We began with a 117-residue nanobody that had no well-defined place on its target, so none of its residues could be assigned a contact. That target was the small ribosomal subunit protein bS20 from a Clostridiales bacterium.

Target sequence: MPNIVSAKKRVQVAKIKTLRNNMIRSSYKSAIRKFEEALLTKDLNLVETNFKNAISKIDKAKSKGVLKANTAARKKATLARKLNNNAK

Starting nanobody: QVQLQESGGGLVQPGGSLRLSCAASGFTLTTGAMRWYRQAPGEEREFVAFIFLLTGRTNYADSVKGRFTISRDNGKNTLYLQMNSLKPEDTAVYFCVAALPGGGDSWGQGTQVTVSS

Folding the sequences together gives this model.
């Protein structure tokens, strides 16, 4: 029965990794949404705070392999453009 | 309450340098944007530069890029504008502007910069 136990262990490990990756995706998507909502408030303090948090979550997703480097760079560039336009 | 006091303006020859200061009181500069604007006689206010206080991100008007540097002293609650290679076109009243928590802006009274031979 060793093969049955090993197969169940592999399924459990795969489930844990999938759950972690989904949490990382949810984290950066939520941070981006909060930043975009802050842009509507005209509160530059809230906007900058949420910008920094969104950048951090995107960078974490990149380092964990959830986002490719080019995708992470594009997402950050979009946020930076919105930040700069809002500050003027 | 929230107050901004500019200083460091004056008369300078073309090609000269000045460093403007903006001392903040009534709040601590930790997040949001600090900006410099300028206004020449008979003209509308013109954006010069900003700095985001938490991230350190900066931006400049095209007319001042490479000549002006915005910065902040963390220990003194003070914003700076280093102005190099000054031109007659830089003559204006310079205003410091702080983004307030919860929205809105606080403006200083301005400091005159005159660039003339």
């Amino acid at each position: 029965m060793p093969n049955i136990v090993s197969a169940k262990k592999r399924v459990q490990v795969a489930k844990i990794k999938t759950l972690r990756n989904n949490m990382i995706r949810s984290s950066y998507k939520s941070a981006i949404r909060k930043f975009e909502e802050a842009l509507l408030t005209k509160d530059l303090n809230l906007v900058e705070t949420n910008f920094k948090n969104a950048i951090s979550k995107i960078d974490k997703a990149k380092s964990k392999g959830v986002l490719k480097a080019n995708t992470a760079a594009r997402k950050k560039a979009t946020l930076a453009r919105k930040l700069n336009n809002n500050a003027k | 309450q929230v107050q901004l006091q500019e200083s460091g303006g004056g008369l300078v020859q073309p090609g000269g340098s000045l460093r403007l200061s903006c001392a903040a009181s009534g709040f601590t500069l930790t997040t949001g944007a600090m900006r410099w604007y300028r206004q020449a006689p008979g003209e509308e206010r013109e954006f010069v530069a900003f700095i985001f206080l938490l991230t350190g991100r900066t931006n400049y008007a095209d007319s001042v890029k490479g000549r002006f540097t915005i910065s902040r002293d963390n220990g003194k609650n003070t914003l700076y504008l280093q102005m190099n290679s000054l031109k007659p076109e830089d003559t204006a009243v310079y205003f410091c502007v702080a983004a307030l928590p919860g929205g809105g802006d606080s403006w200083g009274q301005g400091t005159q910069v005159t660039v003339s031979s």

Every structure and every change in binding here was a model's prediction, not an experimental observation. Residues are numbered sequentially along each chain, without an antibody numbering scheme. Each step edited the nanobody and was compared with the current lead, the best design up to that point.

## Step 1: Positions 32 and 52

We opened with G32→A/F52→L, adding a methyl group in CDR1 and removing an aromatic ring from CDR2. Neither old residue had a known partner. The pair was computed to be unfavorable. The nanobody still had no reliable placement, so no contact could explain the result.

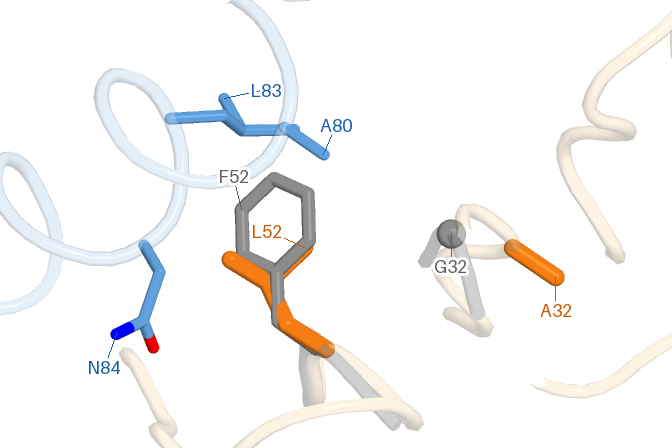
G32→A/F52→L near target A80, L83 and N84, with the old binder laid onto the new pose; in the close-ups, old side chains are gray, new ones orange and target residues blue. In every panel, a dashed line is a polar contact in that particular model; some don't hold up in repeat predictions, and the text doesn't count them.

## Step 2: Positions 31, 35 and 56

Next came T31→Y/R35→K/G56→K, again at residues with no assignable contacts. Predicted affinity decreased. An aromatic ring in CDR1 and an extra positive charge in CDR2 had left the pose as uncertain as before.

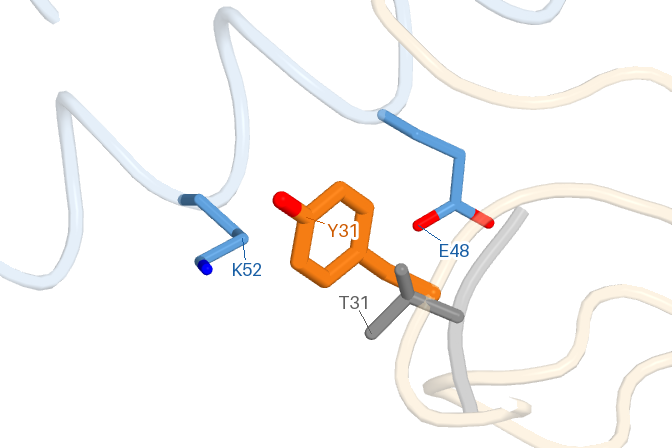
T31→Y near target E48 and K52, with the old binder laid onto the new pose.

## Step 3: Positions 32 and 50

G32→L/F50→I put branched hydrophobic side chains in place of a CDR1 glycine and a CDR2 phenylalanine, whose partners were unknown. The calculation disfavored this, and no dependable interface emerged to show why.

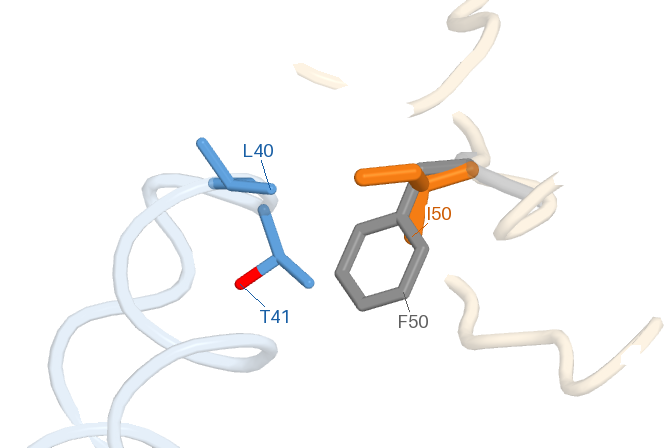
F50→I near target L40 and T41, with the old binder laid onto the new pose.

## Step 4: Positions 31 and 55

With T31→H/T55→R, threonines in CDR1 and CDR2, neither with an established contact, became larger polar residues. The change was expected to hurt. The nanobody again failed to settle on a site.

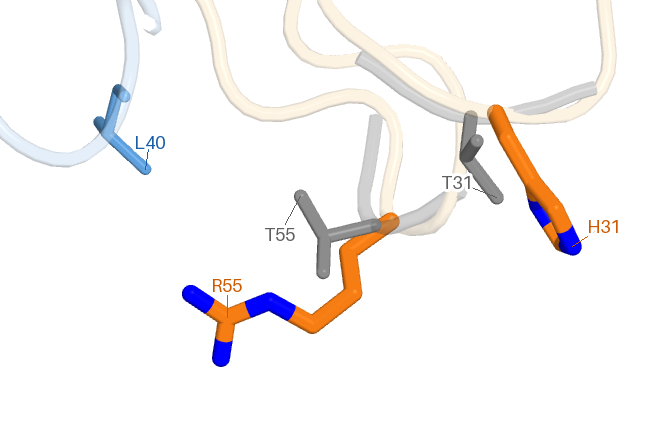
T31→H/T55→R near target L40, with the old binder laid onto the new pose.

## Step 5: Positions 32, 55 and 101

G32→D/T55→I/P101→A altered all three loops, still with no known contacts to lose. It was computed to be unfavorable, and the placement remained unresolved. We could not tell which edit was responsible, and the starting design stayed the current lead.

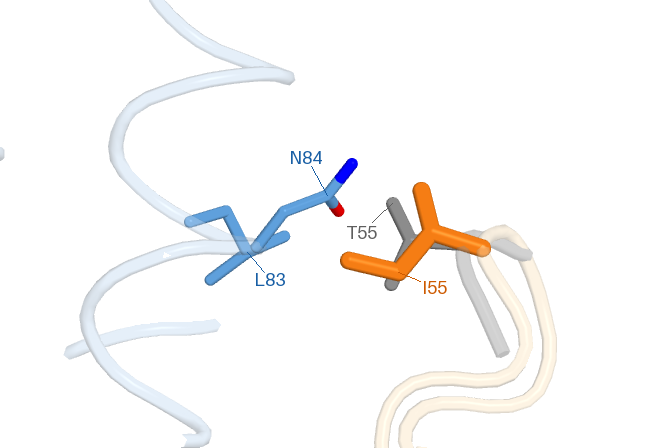
T55→I near target L83 and N84, with the old binder laid onto the new pose.

## Step 6: Positions 53 and 99

L53→K/A99→S brought a positive charge to CDR2 and a hydroxyl to CDR3, replacing nonpolar residues with no defined partners. Predicted affinity increased greatly, and both edits entered the current lead.

Now we had a pose to read, on a mostly helical stretch of the target. Binder S99 rested against target L44, while binder K53 only grazed target E48. The serine may have suited a tight, partly polar spot, and the lysine may have complemented the nearby acid, but their contributions could not be separated.

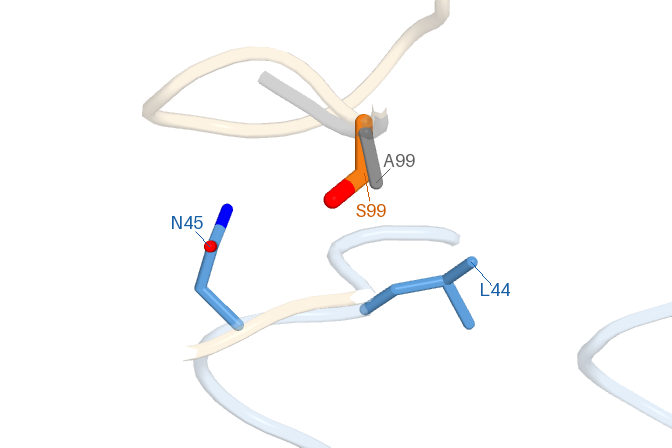
A99→S with target L44 and N45.

## Step 7: Positions 53 and 102

We then saw K53→I/G102→A. The lysine had been at the edge of target E48, and the CDR3 glycine had brushed target D43 and N45. The pair was disfavored by the calculation.

The backbones of I53 and A102 formed hydrogen bonds to target E48 and D43, respectively, and binder A33 and F50 reached target L44. But binder L29 and T31 stopped packing against target N45, and binder R35 moved its backbone partner from target A87 to K88. That rearrangement, or the lost charge near the acid, may have outweighed the gains.

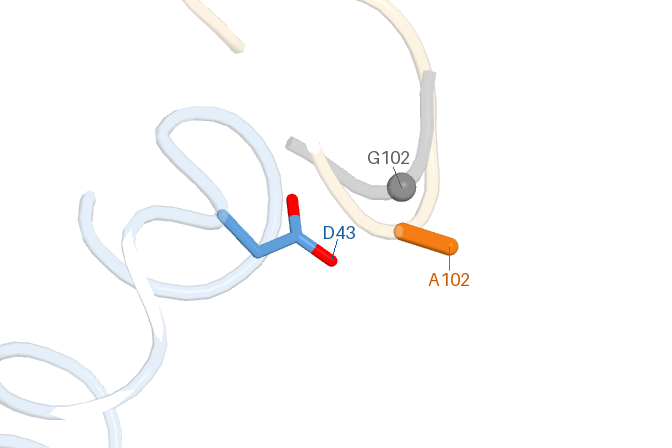
G102→A with target D43.

## Step 8: Positions 102 and 103

G102→H/G103→D replaced neighboring CDR3 glycines, the first lightly touching target D43 and N45, the second target K42 and D43. This was expected to hurt badly. The pose became uncertain again. Perhaps the loop could not accommodate both side chains, or the new aspartate was repelled by target D43.

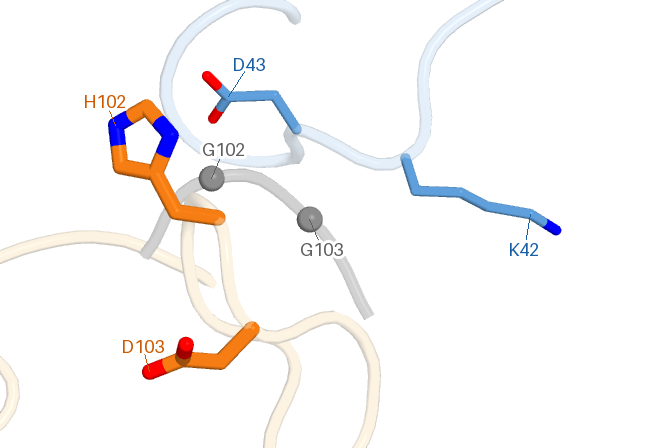
G102→H/G103→D with target K42 and D43.

## Step 9: Positions 100 and 103

In L100→N/G103→K, the leucine had hydrogen-bonded through its backbone to target N45, and the glycine had skimmed target K42 and D43. Predicted affinity decreased sharply, and the defined placement was lost. Both charges had now fared poorly at binder position 103, hinting that glycine's smallness or flexibility mattered, though neither was tried alone.

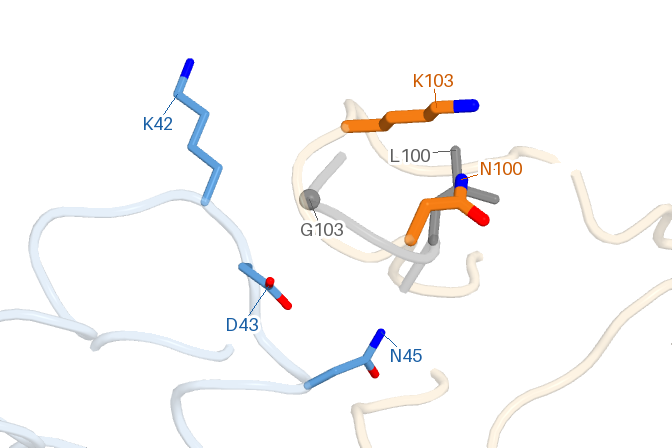
L100→N/G103→K with target K42, D43 and N45.

## Step 10: Positions 54 and 104

L54→I/G104→T came next. The CDR2 leucine had lain against target E48 and K52, with a backbone hydrogen bond to the former, while the CDR3 glycine had only just reached target K42. The calculation strongly disfavored the pair, leaving no trustworthy pose. Both new residues branch right beside the backbone, which may have strained the loops.

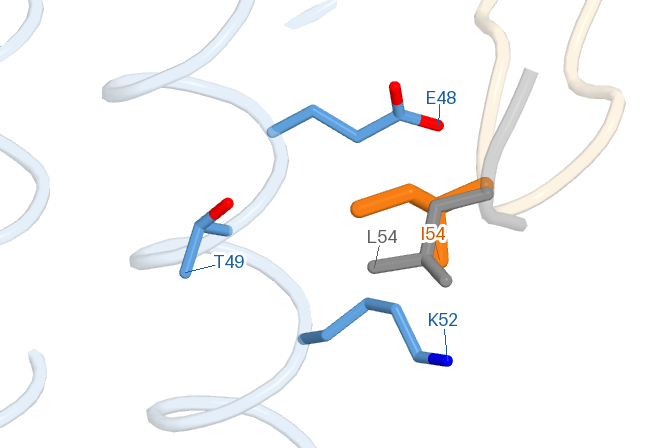
L54→I with target E48, T49 and K52.

## Step 11: Positions 59 and 99

N59→L/S99→N changed a CDR2 asparagine resting on target N84 and the serine resting on target L44. It was computed to be highly unfavorable.

Yet locally it looked attractive. Binder L59 packed against target N84 and K88. Binder N99 kept the packing on target L44, hydrogen-bonded to the backbone of target K42 and L44, and used its own backbone to bond to target N45. Binder A33 also reached target L44. However, binder L29 and T31 lost their packing on target N45, and T31 its hydrogen bond there, so the new contacts may have come at CDR1's expense.

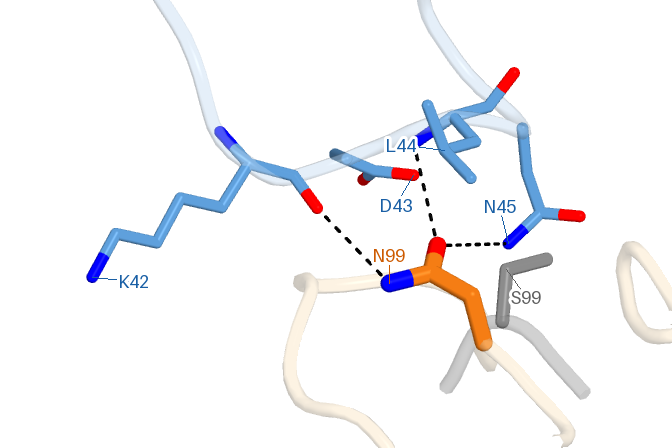
S99→N with target K42, D43, L44 and N45.

## Step 12: Positions 35 and 50

R35→L/F50→V shortened residues that shared a patch: the arginine had hydrogen-bonded to the backbone of target A87, and the phenylalanine had covered target N84 and A87. Predicted affinity decreased steeply, with no clear pose remaining. Leucine's side chain cannot make that bond and valine offers much less surface, so the hold on this helix end probably weakened.

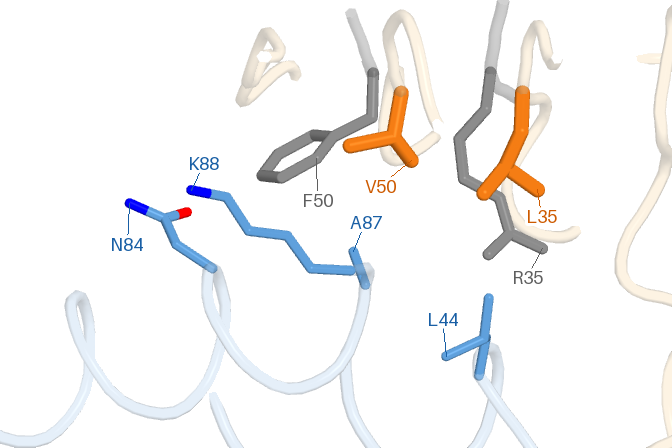
R35→L/F50→V with target L44, N84, A87 and K88.

## Step 13: Positions 54 and 57

L54→P/R57→I altered the leucine bonded to target E48 and packed against target E48 and K52, along with a CDR2 arginine leaning on target F51. The pair was expected to hurt severely, and the nanobody lost its placement. Proline has no backbone NH to donate to a glutamate, which offered a plausible cause, although the isoleucine could also have contributed.

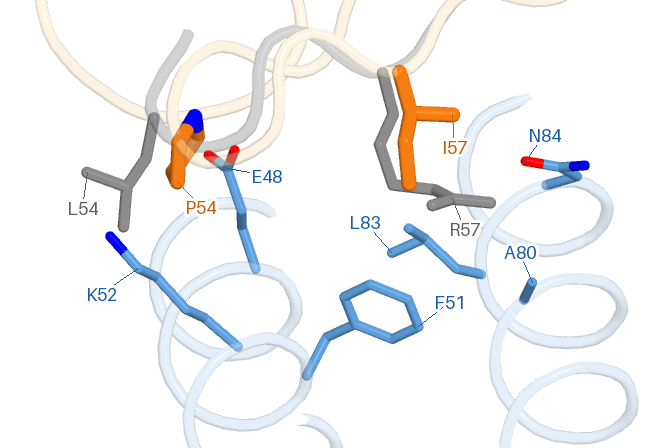
L54→P/R57→I laid onto the earlier design's pose, with target E48, F51, K52, A80, L83 and N84.

## Step 14: Positions 29, 55 and 99

Before L29→F/T55→N/S99→Q, binder L29 had packed against target N45, and binder S99 against target L44. Binder T55 had contacted target E48 and K52, bonding to E48 through both backbone and side chain. The trio was strongly disfavored by the calculation and gave no reliable pose. A second larger residue at binder position 99 had now accompanied a loss, suggesting limited room there.

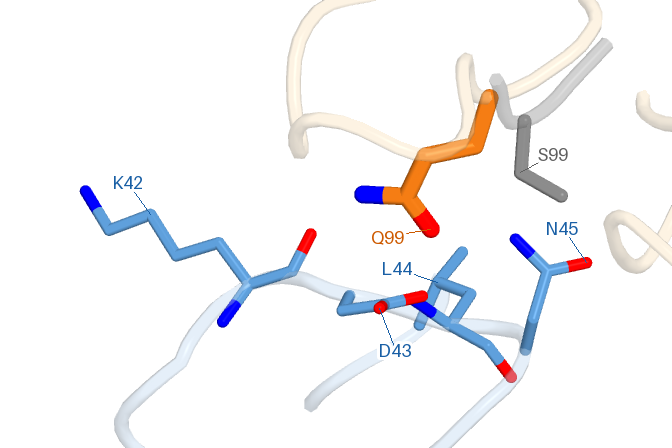
S99→Q laid onto the earlier design's pose, with target K42, D43, L44 and N45.

## Step 15: Positions 35, 52 and 57

R35→K/F52→V/R57→K exchanged the arginines bonded to target A87 and packed on target F51 for lysines. It also trimmed the phenylalanine that spanned target E48, L83 and A87. The result was computed to be very unfavorable, and the interface was no longer well defined. Charge had been preserved, so the missing ring or arginine's particular shape seemed the likelier cause.

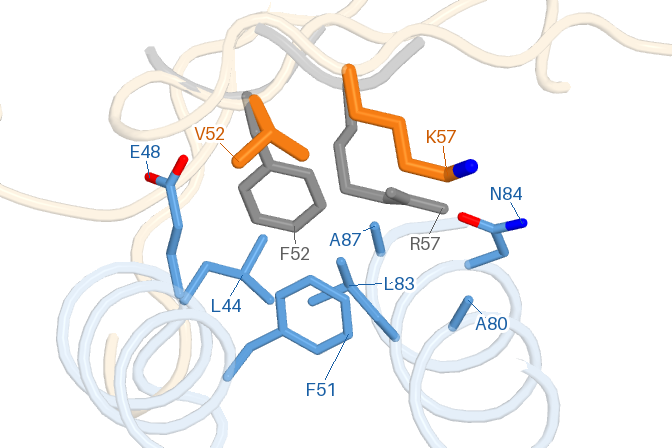
F52→V/R57→K laid onto the earlier design's pose, with target L44, E48, F51, A80, L83, N84 and A87.

## Step 16: Positions 55 and 57

T55→V/R57→M removed the hydroxyl bonded to target E48 and the charged side chain lying on target F51. The calculation favored this pair, and it became part of the current lead.

Binder V55 kept the backbone bond to target E48 and the packing on target E48 and K52, while adding target F51. Binder M57 settled against target A80, L83 and N84. Elsewhere, binder F50 reached target K88, and binder N59 hydrogen-bonded to target N84. Nonpolar side chains of these shapes probably suited the largely hydrophobic patch well enough to offset the lost hydroxyl.

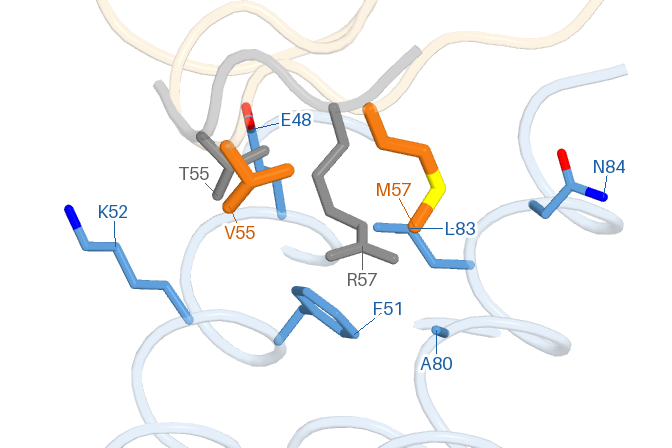
T55→V/R57→M with target E48, F51, K52, A80, L83 and N84.

## Step 17: Positions 29 and 31

L29→Y/T31→Y placed tyrosines in CDR1. The leucine had by then only grazed target N45, whereas the threonine both packed against it and hydrogen-bonded to it. Predicted affinity decreased markedly.

Binder Y29 found no stable partner, and Y31 scarcely reached target N45. Binder A33 gained packing on target L44, and binder K53 a backbone bond to target E48. Against that, binder G32 lost its backbone bond to target E48, and binder F50 and M57 slipped off target K88 and N84, respectively. The rings may have been too bulky for a close approach.

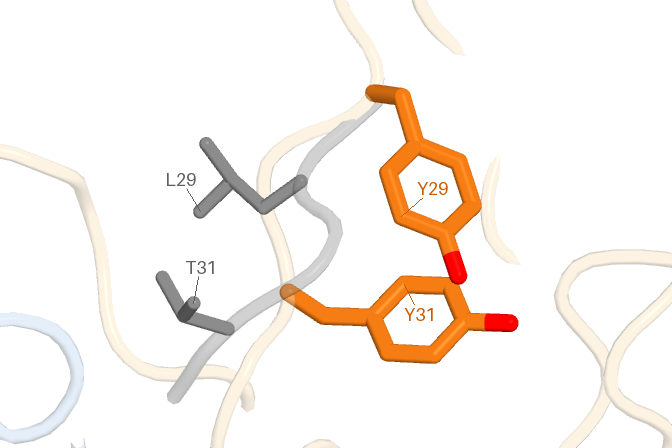
L29→Y/T31→Y, with the old binder laid onto the new pose and no target residue close enough to be drawn.

## Step 18: Positions 100 and 101

L100→Y/P101→H introduced aromatic rings into CDR3, where the leucine's backbone had bonded to target N45 and the proline had brushed target D43 and N45. The pair was expected to hurt considerably.

Binder Y100 lost that bond, and H101 touched no more than the proline had. Binder T31 also lost its packing on target N45, binder G32 its bond to target E48, and binder F50 its contact with target K88. A reshaped CDR3 may have shifted the whole binding face.

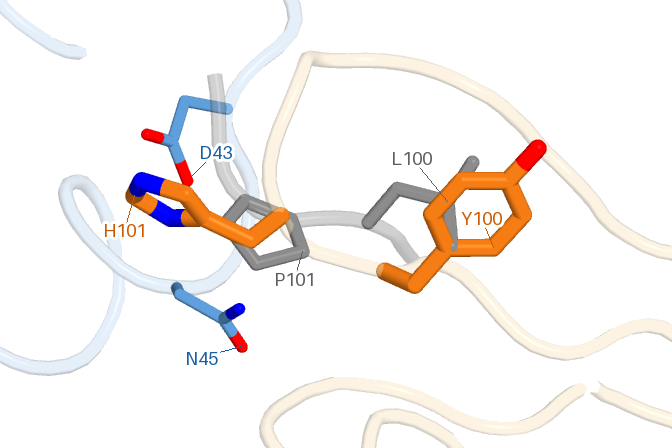
L100→Y/P101→H with target D43 and N45.

## Step 19: Positions 29, 59 and 102

Then came L29→T/N59→G/G102→N. Binder L29 had been in light contact with target N45, binder N59 had packed against and hydrogen-bonded to target N84, and binder G102 had a backbone bond to target D43. Predicted affinity increased, and all three edits were carried forward.

Binder T29 still only grazed target N45, N102 kept the bond to target D43, and G59 retained just a faint contact with target N84. The contacts did not explain the gain, and no single edit could be credited.

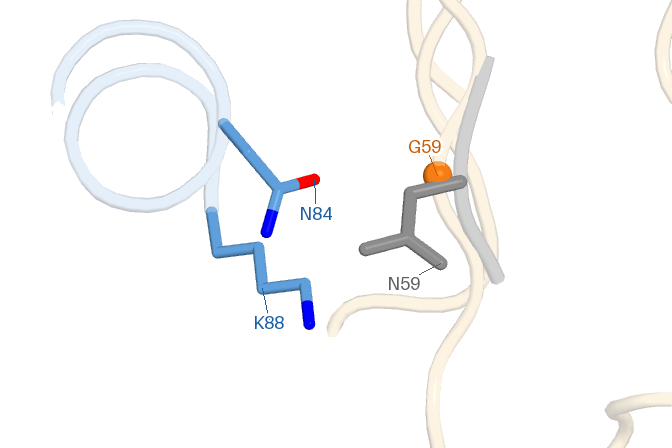
N59→G with target N84 and K88.

## What this target wanted

The best design overall came from step 19 and carried L29→T/L53→K/T55→V/R57→M/N59→G/A99→S/G102→N. It had a well-defined modelled interface and was predicted to bind far better than the starting nanobody.

Final nanobody: QVQLQESGGGLVQPGGSLRLSCAASGFTTTTGAMRWYRQAPGEEREFVAFIFKLVGMTGYADSVKGRFTISRDNGKNTLYLQMNSLKPEDTAVYFCVASLPNGGDSWGQGTQVTVSS

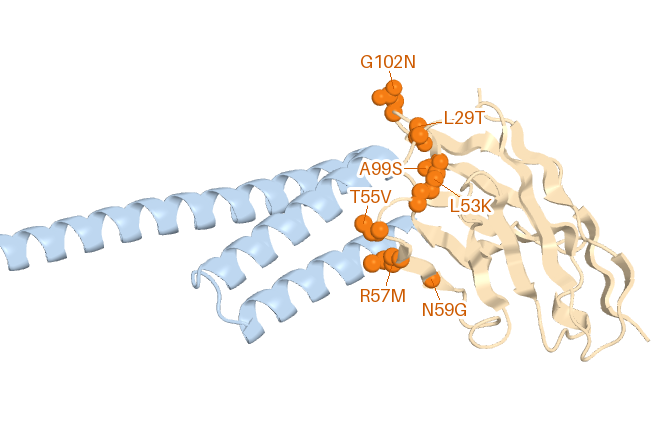
The whole final complex, with the target in pale blue, the binder in pale orange and side chains that differ from the start as orange spheres.

The predictions favored a hydrophobic CDR2 face across the target's helices. Binder F50 covered target N84, A87 and K88, and binder F52 covered target E48, L83 and A87. Binder L54 and V55 lay against target E48 and K52, with V55 also reaching target F51, while the flexible binder M57 fitted against target A80, L83 and N84. Framework F47 added packing on target K88.

Around that face, the favored polar contacts relied heavily on backbone atoms. The backbones of binder G32, L54 and V55 bonded to target E48, and that of binder N102 to target D43. The long side chain of binder R35 reached the backbone of target A87. Near target L44 and N45, small polar residues were preferred: binder T31 packed against N45, and binder S99 packed against L44 and bonded to N45. Lysine at binder position 53 had arrived with that serine and stayed.

Since edits always came in groups, the cautions apply to combinations. The predictions disfavored designs that shrank the binder's aromatics at 50 and 52, replaced R35 or L54, put rings at 29, 31, 100 or 101, enlarged S99, or gave up the glycines at 103 and 104. They also disfavored new local hydrogen bonds when these came with a loss of CDR1's hold on target N45.